Substitutions in a nanobody against a Desulfosarcina carrier domain-containing protein

Target sequence: MREEEIDRIVLEMLGQVAPEAPLGGIVANLPFRDQFEFDSVDFLSFILKLESQTGLKISEMDYPRLASLAGCRSYLNRA

Starting nanobody, numbered sequentially: QVQLQESGGGLVQTGGSLRLSCKASGRGASRLGMAWSRQAPGKQREFVASISWSGSKTYYSGSVKGRFTVSRDNAKETVYLQMNDLKPEDSAVYYCAALGGYGRDDDEPFQPYWGRGTQVTVSS

Folding the sequences together gives this model.
Amino acid sequence: MREEEIDRIVLEMLGQVAPEAPLGGIVANLPFRDQFEFDSVDFLSFILKLESQTGLKISEMDYPRLASLAGCRSYLNRA
Amino acid sequence: QVQLQESGGGLVQTGGSLRLSCKASGRGASRLGMAWSRQAPGKQREFVASISWSGSKTYYSGSVKGRFTVSRDNAKETVYLQMNDLKPEDSAVYYCAALGGYGRDDDEPFQPYWGRGTQVTVSS
Repeated sequence: MREEEIDRIVLEMLGQVAPEAPLGGIVANLPFRDQFEFDSVDFLSFILKLESQTGLKISEMDYPRLASLAGCRSYLNRA
Repeated sequence: QVQLQESGGGLVQTGGSLRLSCKASGRGASRLGMAWSRQAPGKQREFVASISWSGSKTYYSGSVKGRFTVSRDNAKETVYLQMNDLKPEDSAVYYCAALGGYGRDDDEPFQPYWGRGTQVTVSS
């Protein structure tokens, strides 16, 4: 999966979970929760949307790697 | 240490209703998001619904949306799953979870902590 496609998917799913978040200025290596309101139920919903959109099964042990855009790029690039 | 105790499962006919309860006791339990999942024999565990600690945010899987309602009463430390218009495909062990980590003051990684489950059987 190309990095541009990863970014588009991740930002689209974040927008569905947190529609009022200011995603245009997202900082790639900061956790989402440090940039806008994003709690544990938002995060779980985001992970489930990523699974649905990509067809990948994401282990619960890997969830912490998906807490930032940079982490999502790293995880989804190797899938 | 959050302890989880599901209850309210049982046998019900198609079209019927059940209300599941999950008592989440222990330090900080009322400040955690909570989720329900289910697992039918031979299938993977699947997400059903989640609710934020305040109750202001809820999420549902597509298969239950419109039929199931998640709610919580923090004074009783209990989360509920109201299941209406039940179908045989809803038959499963239902688990509740505390959504630990990823909190404002929590340095632990995000990880759901699942309970022991309660059986729901929907007969035709």

Every structure and binding outcome here is a computational prediction, not a measurement.

1. Problem: With the starting nanobody as the template, what does G33Y in CDR1 do? Solution: It is predicted to weaken binding greatly. G33 only grazes target S40 and V41, and with tyrosine no reliable complex emerges. The large ring probably lacks room against this helix.

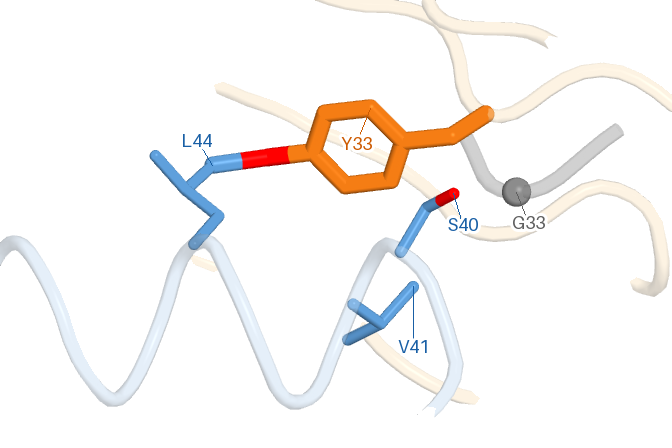
G33Y near target S40, V41 and L44, with the old side chain gray, the new one orange and target residues blue. Here and below, any dashes link polar atoms that lie close in one sampled model; some don't hold up in repeat predictions, and the text doesn't count them.

2. Problem: What about G33P, with Q111R in CDR3? Solution: The predicted effect is strongly positive, and this design becomes the template. P33 rests against target S40, V41 and L44, while R111 brushes target E60, where glutamine had no lasting contact. The nanobody shifts: its A35 meets target L44 and its Q44 reaches target G55 and the S52 backbone, while its F47, K57 and L99 lose some packing. Compact proline may fill space that glycine leaves empty, but neither substitution can be credited alone.

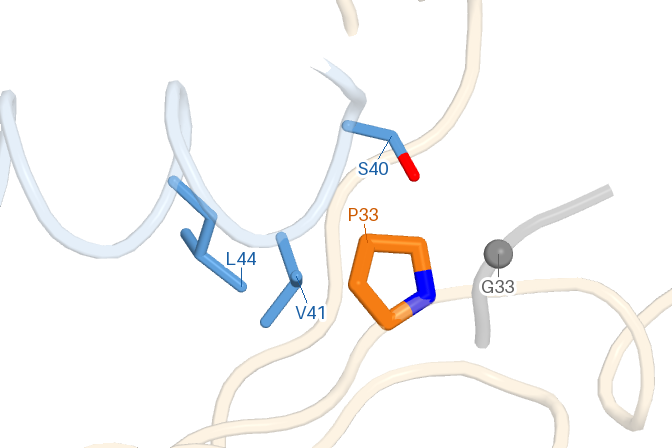
G33P beside target S40, V41 and L44.

3. Problem: How do I51V in CDR2 and A98T and G103S in CDR3 fare together? Solution: The combination is computed to be favorable and is carried forward. Before and after, these positions only skim target V41, L44 and R33, respectively. Binder R104 newly leans on target R33, which may reflect a small adjustment of the loop.

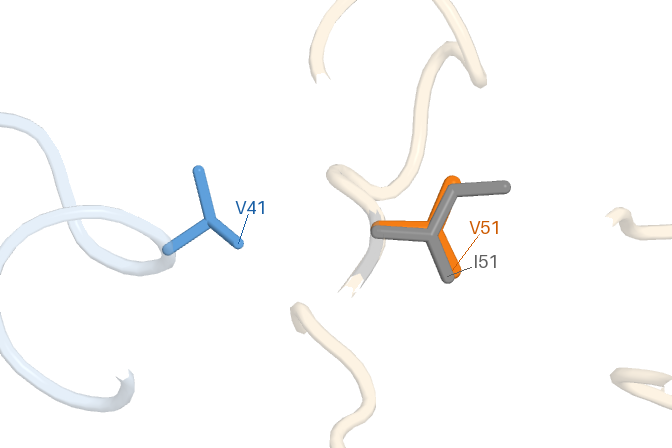
I51V beside target V41.

4. Problem: What follows from A97F, L99Y and Y102G in CDR3? Solution: The predicted effect is strongly negative, with no dependable binding pose. In the template, A97 hardly reaches target L44, but L99 nestles among target S40, F43, L44 and Y63. Y102 lies against target R33, D39, S40 and F43 and hydrogen-bonds to the F38 backbone. Crowding from two new rings or loss of the existing one could be responsible.

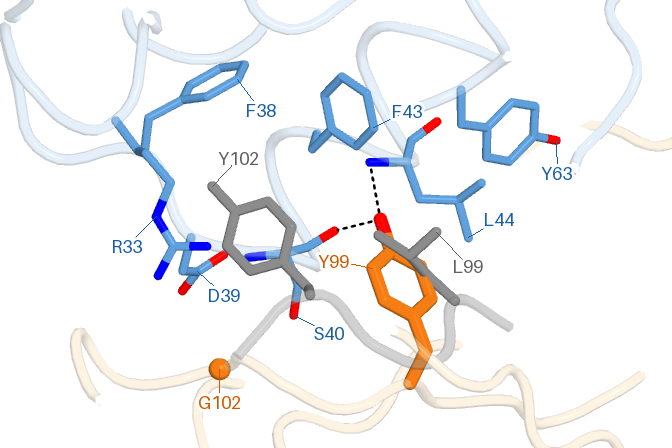
L99Y and Y102G with target R33, F38, D39, S40, F43, L44 and Y63.

5. Problem: Does S50G in CDR2 matter? Solution: It is computed to be highly unfavorable. S50 hydrogen-bonds to target S45, whereas glycine has no hydroxyl and only grazes target V41 and S45. This single substitution suggests that the small polar contact is important.

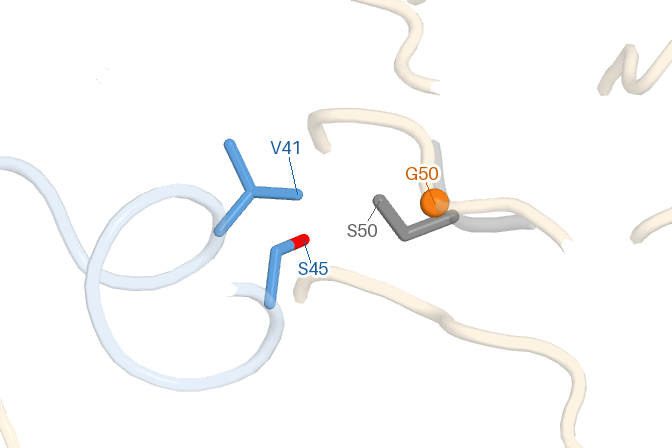
S50G beside target V41 and S45.

6. Problem: What happens when L99Y accompanies R104K in CDR3? Solution: The pair is predicted to weaken binding sharply, leaving no credible complex. Tyrosine may be too large or polar for leucine's place by target F43, L44 and Y63. In the template, R104 forms a salt bridge with target D34 and lies against target R33 despite their like charges. Lysine keeps the charge but lacks arginine's flat, stackable end, so either substitution could contribute.

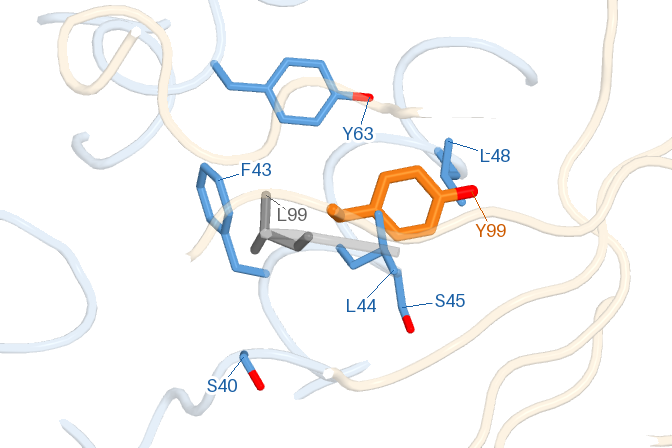
L99Y laid onto the template's pose, with target S40, F43, L44, S45, L48 and Y63.

7. Problem: How does K57R in CDR2 compare with the template? Solution: The predicted effect is negative. Arginine preserves the salt bridges to target D39 and D42 but loses lysine's packing against target V41. The site appears to depend on shape as well as positive charge.

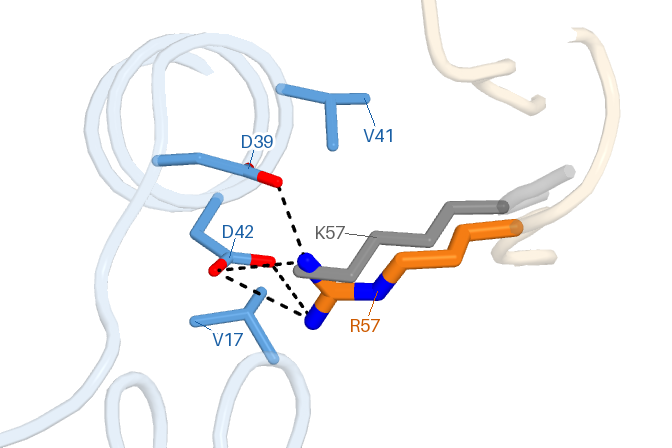
K57R with target V17, D39, V41 and D42.

8. Problem: What does A35D in CDR1 do? Solution: It is computed to be very unfavorable. A35 sits against target L44, and the aspartate design has no trustworthy pose. A likely reason is the cost of stripping water from a carboxylate to bury it beside leucine.

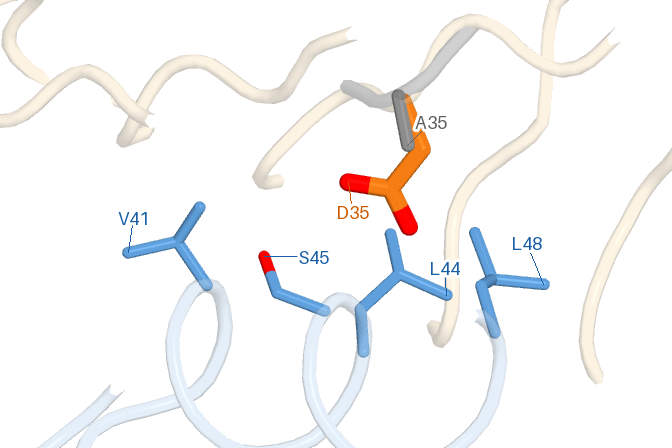
A35D laid onto the template's pose, with target V41, L44, S45 and L48.

9. Problem: What comes of L99G with R111V in CDR3? Solution: Together they are predicted to weaken binding severely, and the nanobody cannot be placed reliably. Glycine removes the side chain that covers target S40, F43, L44 and Y63. Valine cannot make the salt bridge that R111 forms with target E60 in the current template. The two losses cannot be weighed separately.

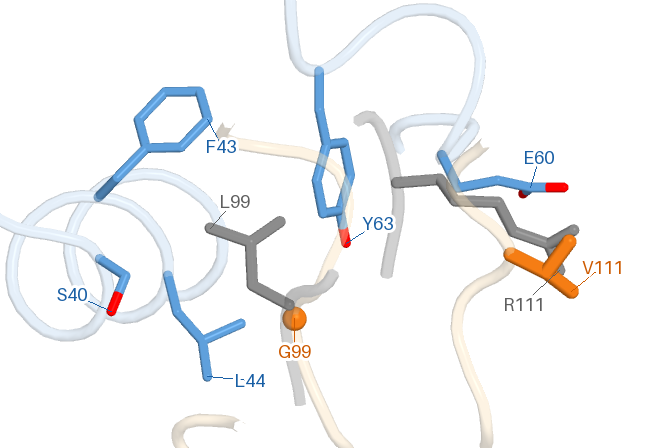
L99G and R111V with target S40, F43, L44, E60 and Y63.

10. Problem: What is the effect of V51I, restoring the starting CDR2 residue? Solution: It is predicted to strengthen binding, giving a new template. Both residues make only glancing contact with target V41, so the contacts do not explain the gain. The result suggests that design 3 owed its advantage to A98T, G103S or both.

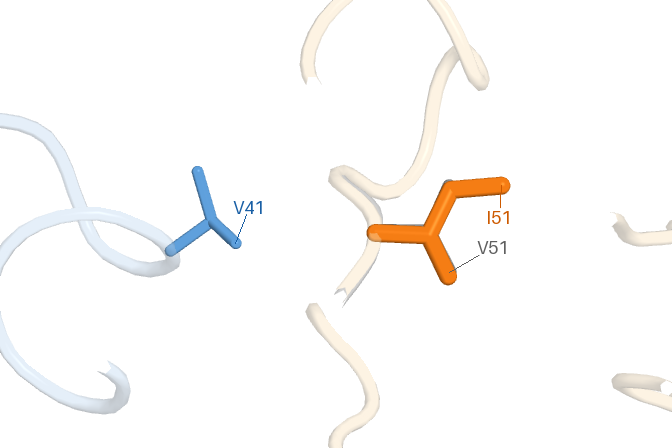
V51I beside target V41.

11. Problem: How does K57N in CDR2 fare with T98A and Y102F in CDR3? Solution: The predicted effect is strongly negative, and no convincing pose remains. Neutral asparagine cannot replace the salt bridges to target D39 and D42, and phenylalanine lacks the hydroxyl that bonds to the target F38 backbone. These seem likelier causes than T98A, since T98 scarcely meets target L44, but none is isolated.

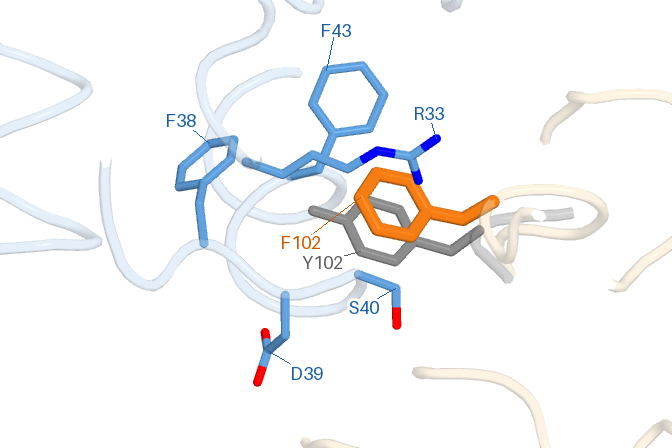
Y102F with target R33, F38, D39, S40 and F43.

12. Problem: What do G100S, S103G and P112L do in CDR3? Solution: They are computed to be roughly neutral, so the template stays. Position 100 has no persistent contact either way, and G103 brushes target R33. L112 keeps proline's contact with target Y63 but not with E60. The salt bridge from binder R111 to target E60 also goes, as does packing of binder Q44 and R104 on target G55 and R33. These contacts may be dispensable, or their loss may be offset.

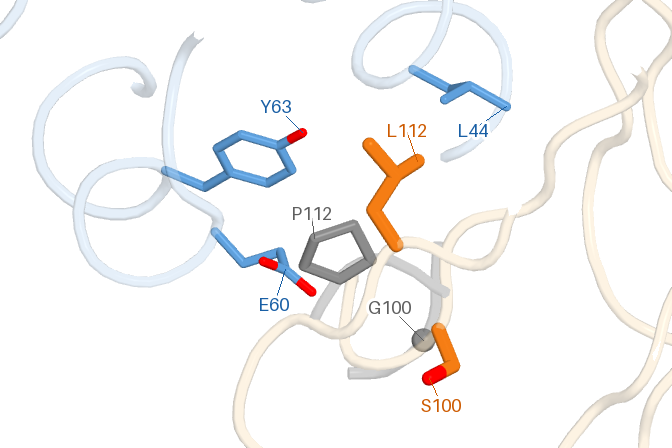
P112L and G100S with target L44, E60 and Y63.

13. Problem: What about A35L in CDR1 with S50Y and Y59H in CDR2? Solution: The set is computed to be highly unfavorable, yielding no reliable complex. A35 and S50 are small residues facing target L44 and S45, where larger ones may clash. Y59 lies against target V17, V41 and S45 and hydrogen-bonds to target D42 and the V17 backbone, a network that the shorter histidine probably cannot reproduce.

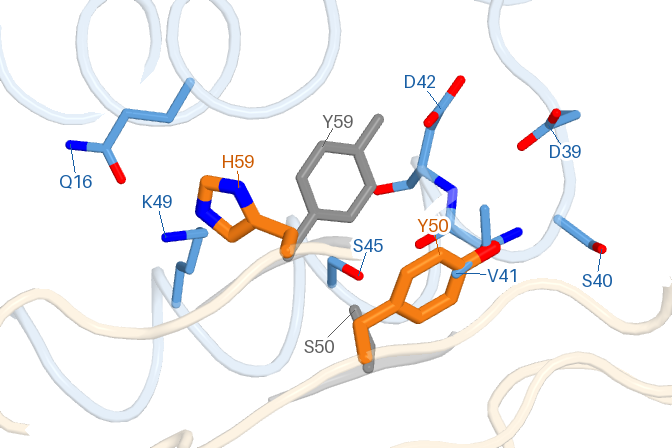
Y59H and S50Y laid onto the template's pose, with target residues including V41, D42, S45 and K49.

14. Problem: What does S103G in CDR3 do alone? Solution: It is predicted to weaken binding. S103 has no stable target contact, while glycine grazes target R33 and binder R104 gains a hydrogen bond to that residue's backbone. The contacts therefore do not explain the result. Glycine may loosen the loop, an effect that the other substitutions in design 12 could have masked.

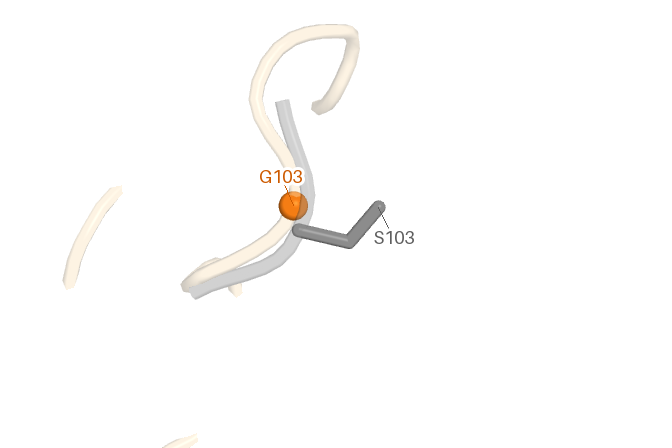
S103G, with no target residue near enough to draw.

15. Problem: How do S50W and K57L in CDR2 combine with Y102I in CDR3? Solution: The predicted effect is very negative, with no well-defined pose. The substitutions remove the hydroxyl that bonds to target S45, the charge that pairs with target D39 and D42, and the phenol that reaches the target F38 backbone. Hydrophobic side chains seem to be poor replacements for these polar groups, at least in combination.

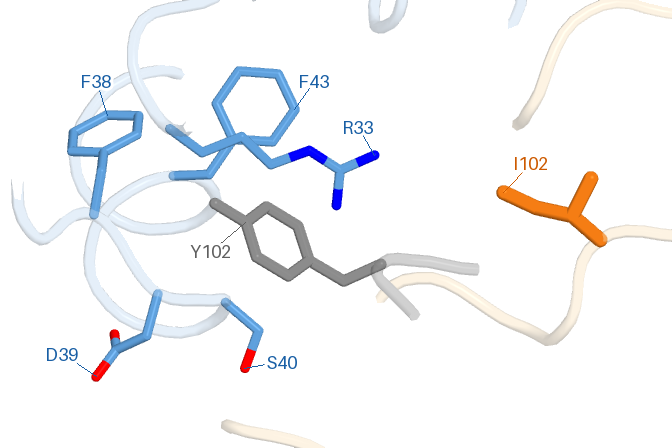
Y102I laid onto the template's pose, with target R33, F38, D39, S40 and F43.

16. Problem: What results from P33H in CDR1 with L99V and Y102K in CDR3? Solution: This design is computed to be strongly unfavorable and has no dependable pose. Histidine may crowd proline's place against target S40, V41 and L44, and valine may fall short of leucine's reach to target F43, L44 and Y63. Lysine replaces an extensively packed ring with a positive charge near target R33. Any of these could contribute.

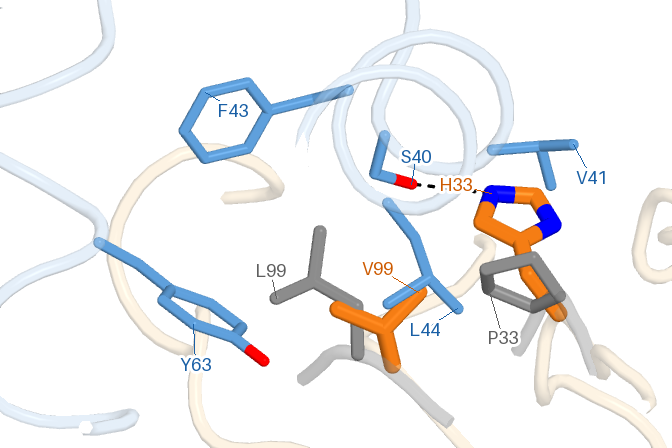
L99V and P33H with target S40, V41, F43, L44 and Y63.

The best overall is design 10, which carries G33P, A98T, G103S and Q111R. Its interface is modelled with confidence, and it is predicted to bind far better than the starting nanobody.

Final sequence: QVQLQESGGGLVQTGGSLRLSCKASGRGASRLPMAWSRQAPGKQREFVASISWSGSKTYYSGSVKGRFTVSRDNAKETVYLQMNDLKPEDSAVYYCATLGGYSRDDDEPFRPYWGRGTQVTVSS

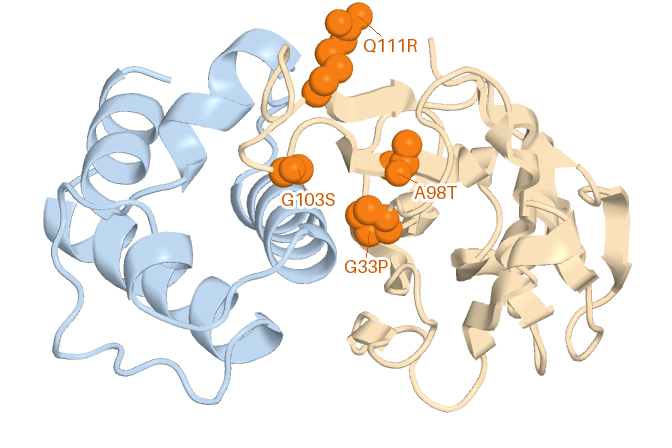
The whole final complex, with the target pale blue, the binder pale orange and side chains that differ from the start as orange spheres.

The predictions favor a binder that covers target V41, F43, L44 and Y63 with closely sized nonpolar side chains: proline at 33, alanine at 35 and leucine at 99. Binder F110 adds contact with target F43 and P64, and framework F47 and W114 cover target L48.

Around this patch, they favor specific polar partners. Single substitutions support serine at 50 for target S45 and lysine at 57 for target D39 and D42. Binder Y59 and Y102 combine ring packing with hydrogen bonds, while binder R104 and R111 pair with target D34 and E60, although these four are tested only in combinations. Isoleucine at 51 and serine at 103 are also preferred despite little or no target contact.

The predictions argue against a large ring at binder position 33, a negative charge at 35, glycine at 50 and even the conservative arginine at 57. On the less direct evidence of combined substitutions, they also discourage enlarging binder A35 or S50, resizing L99, or replacing Y59 or Y102.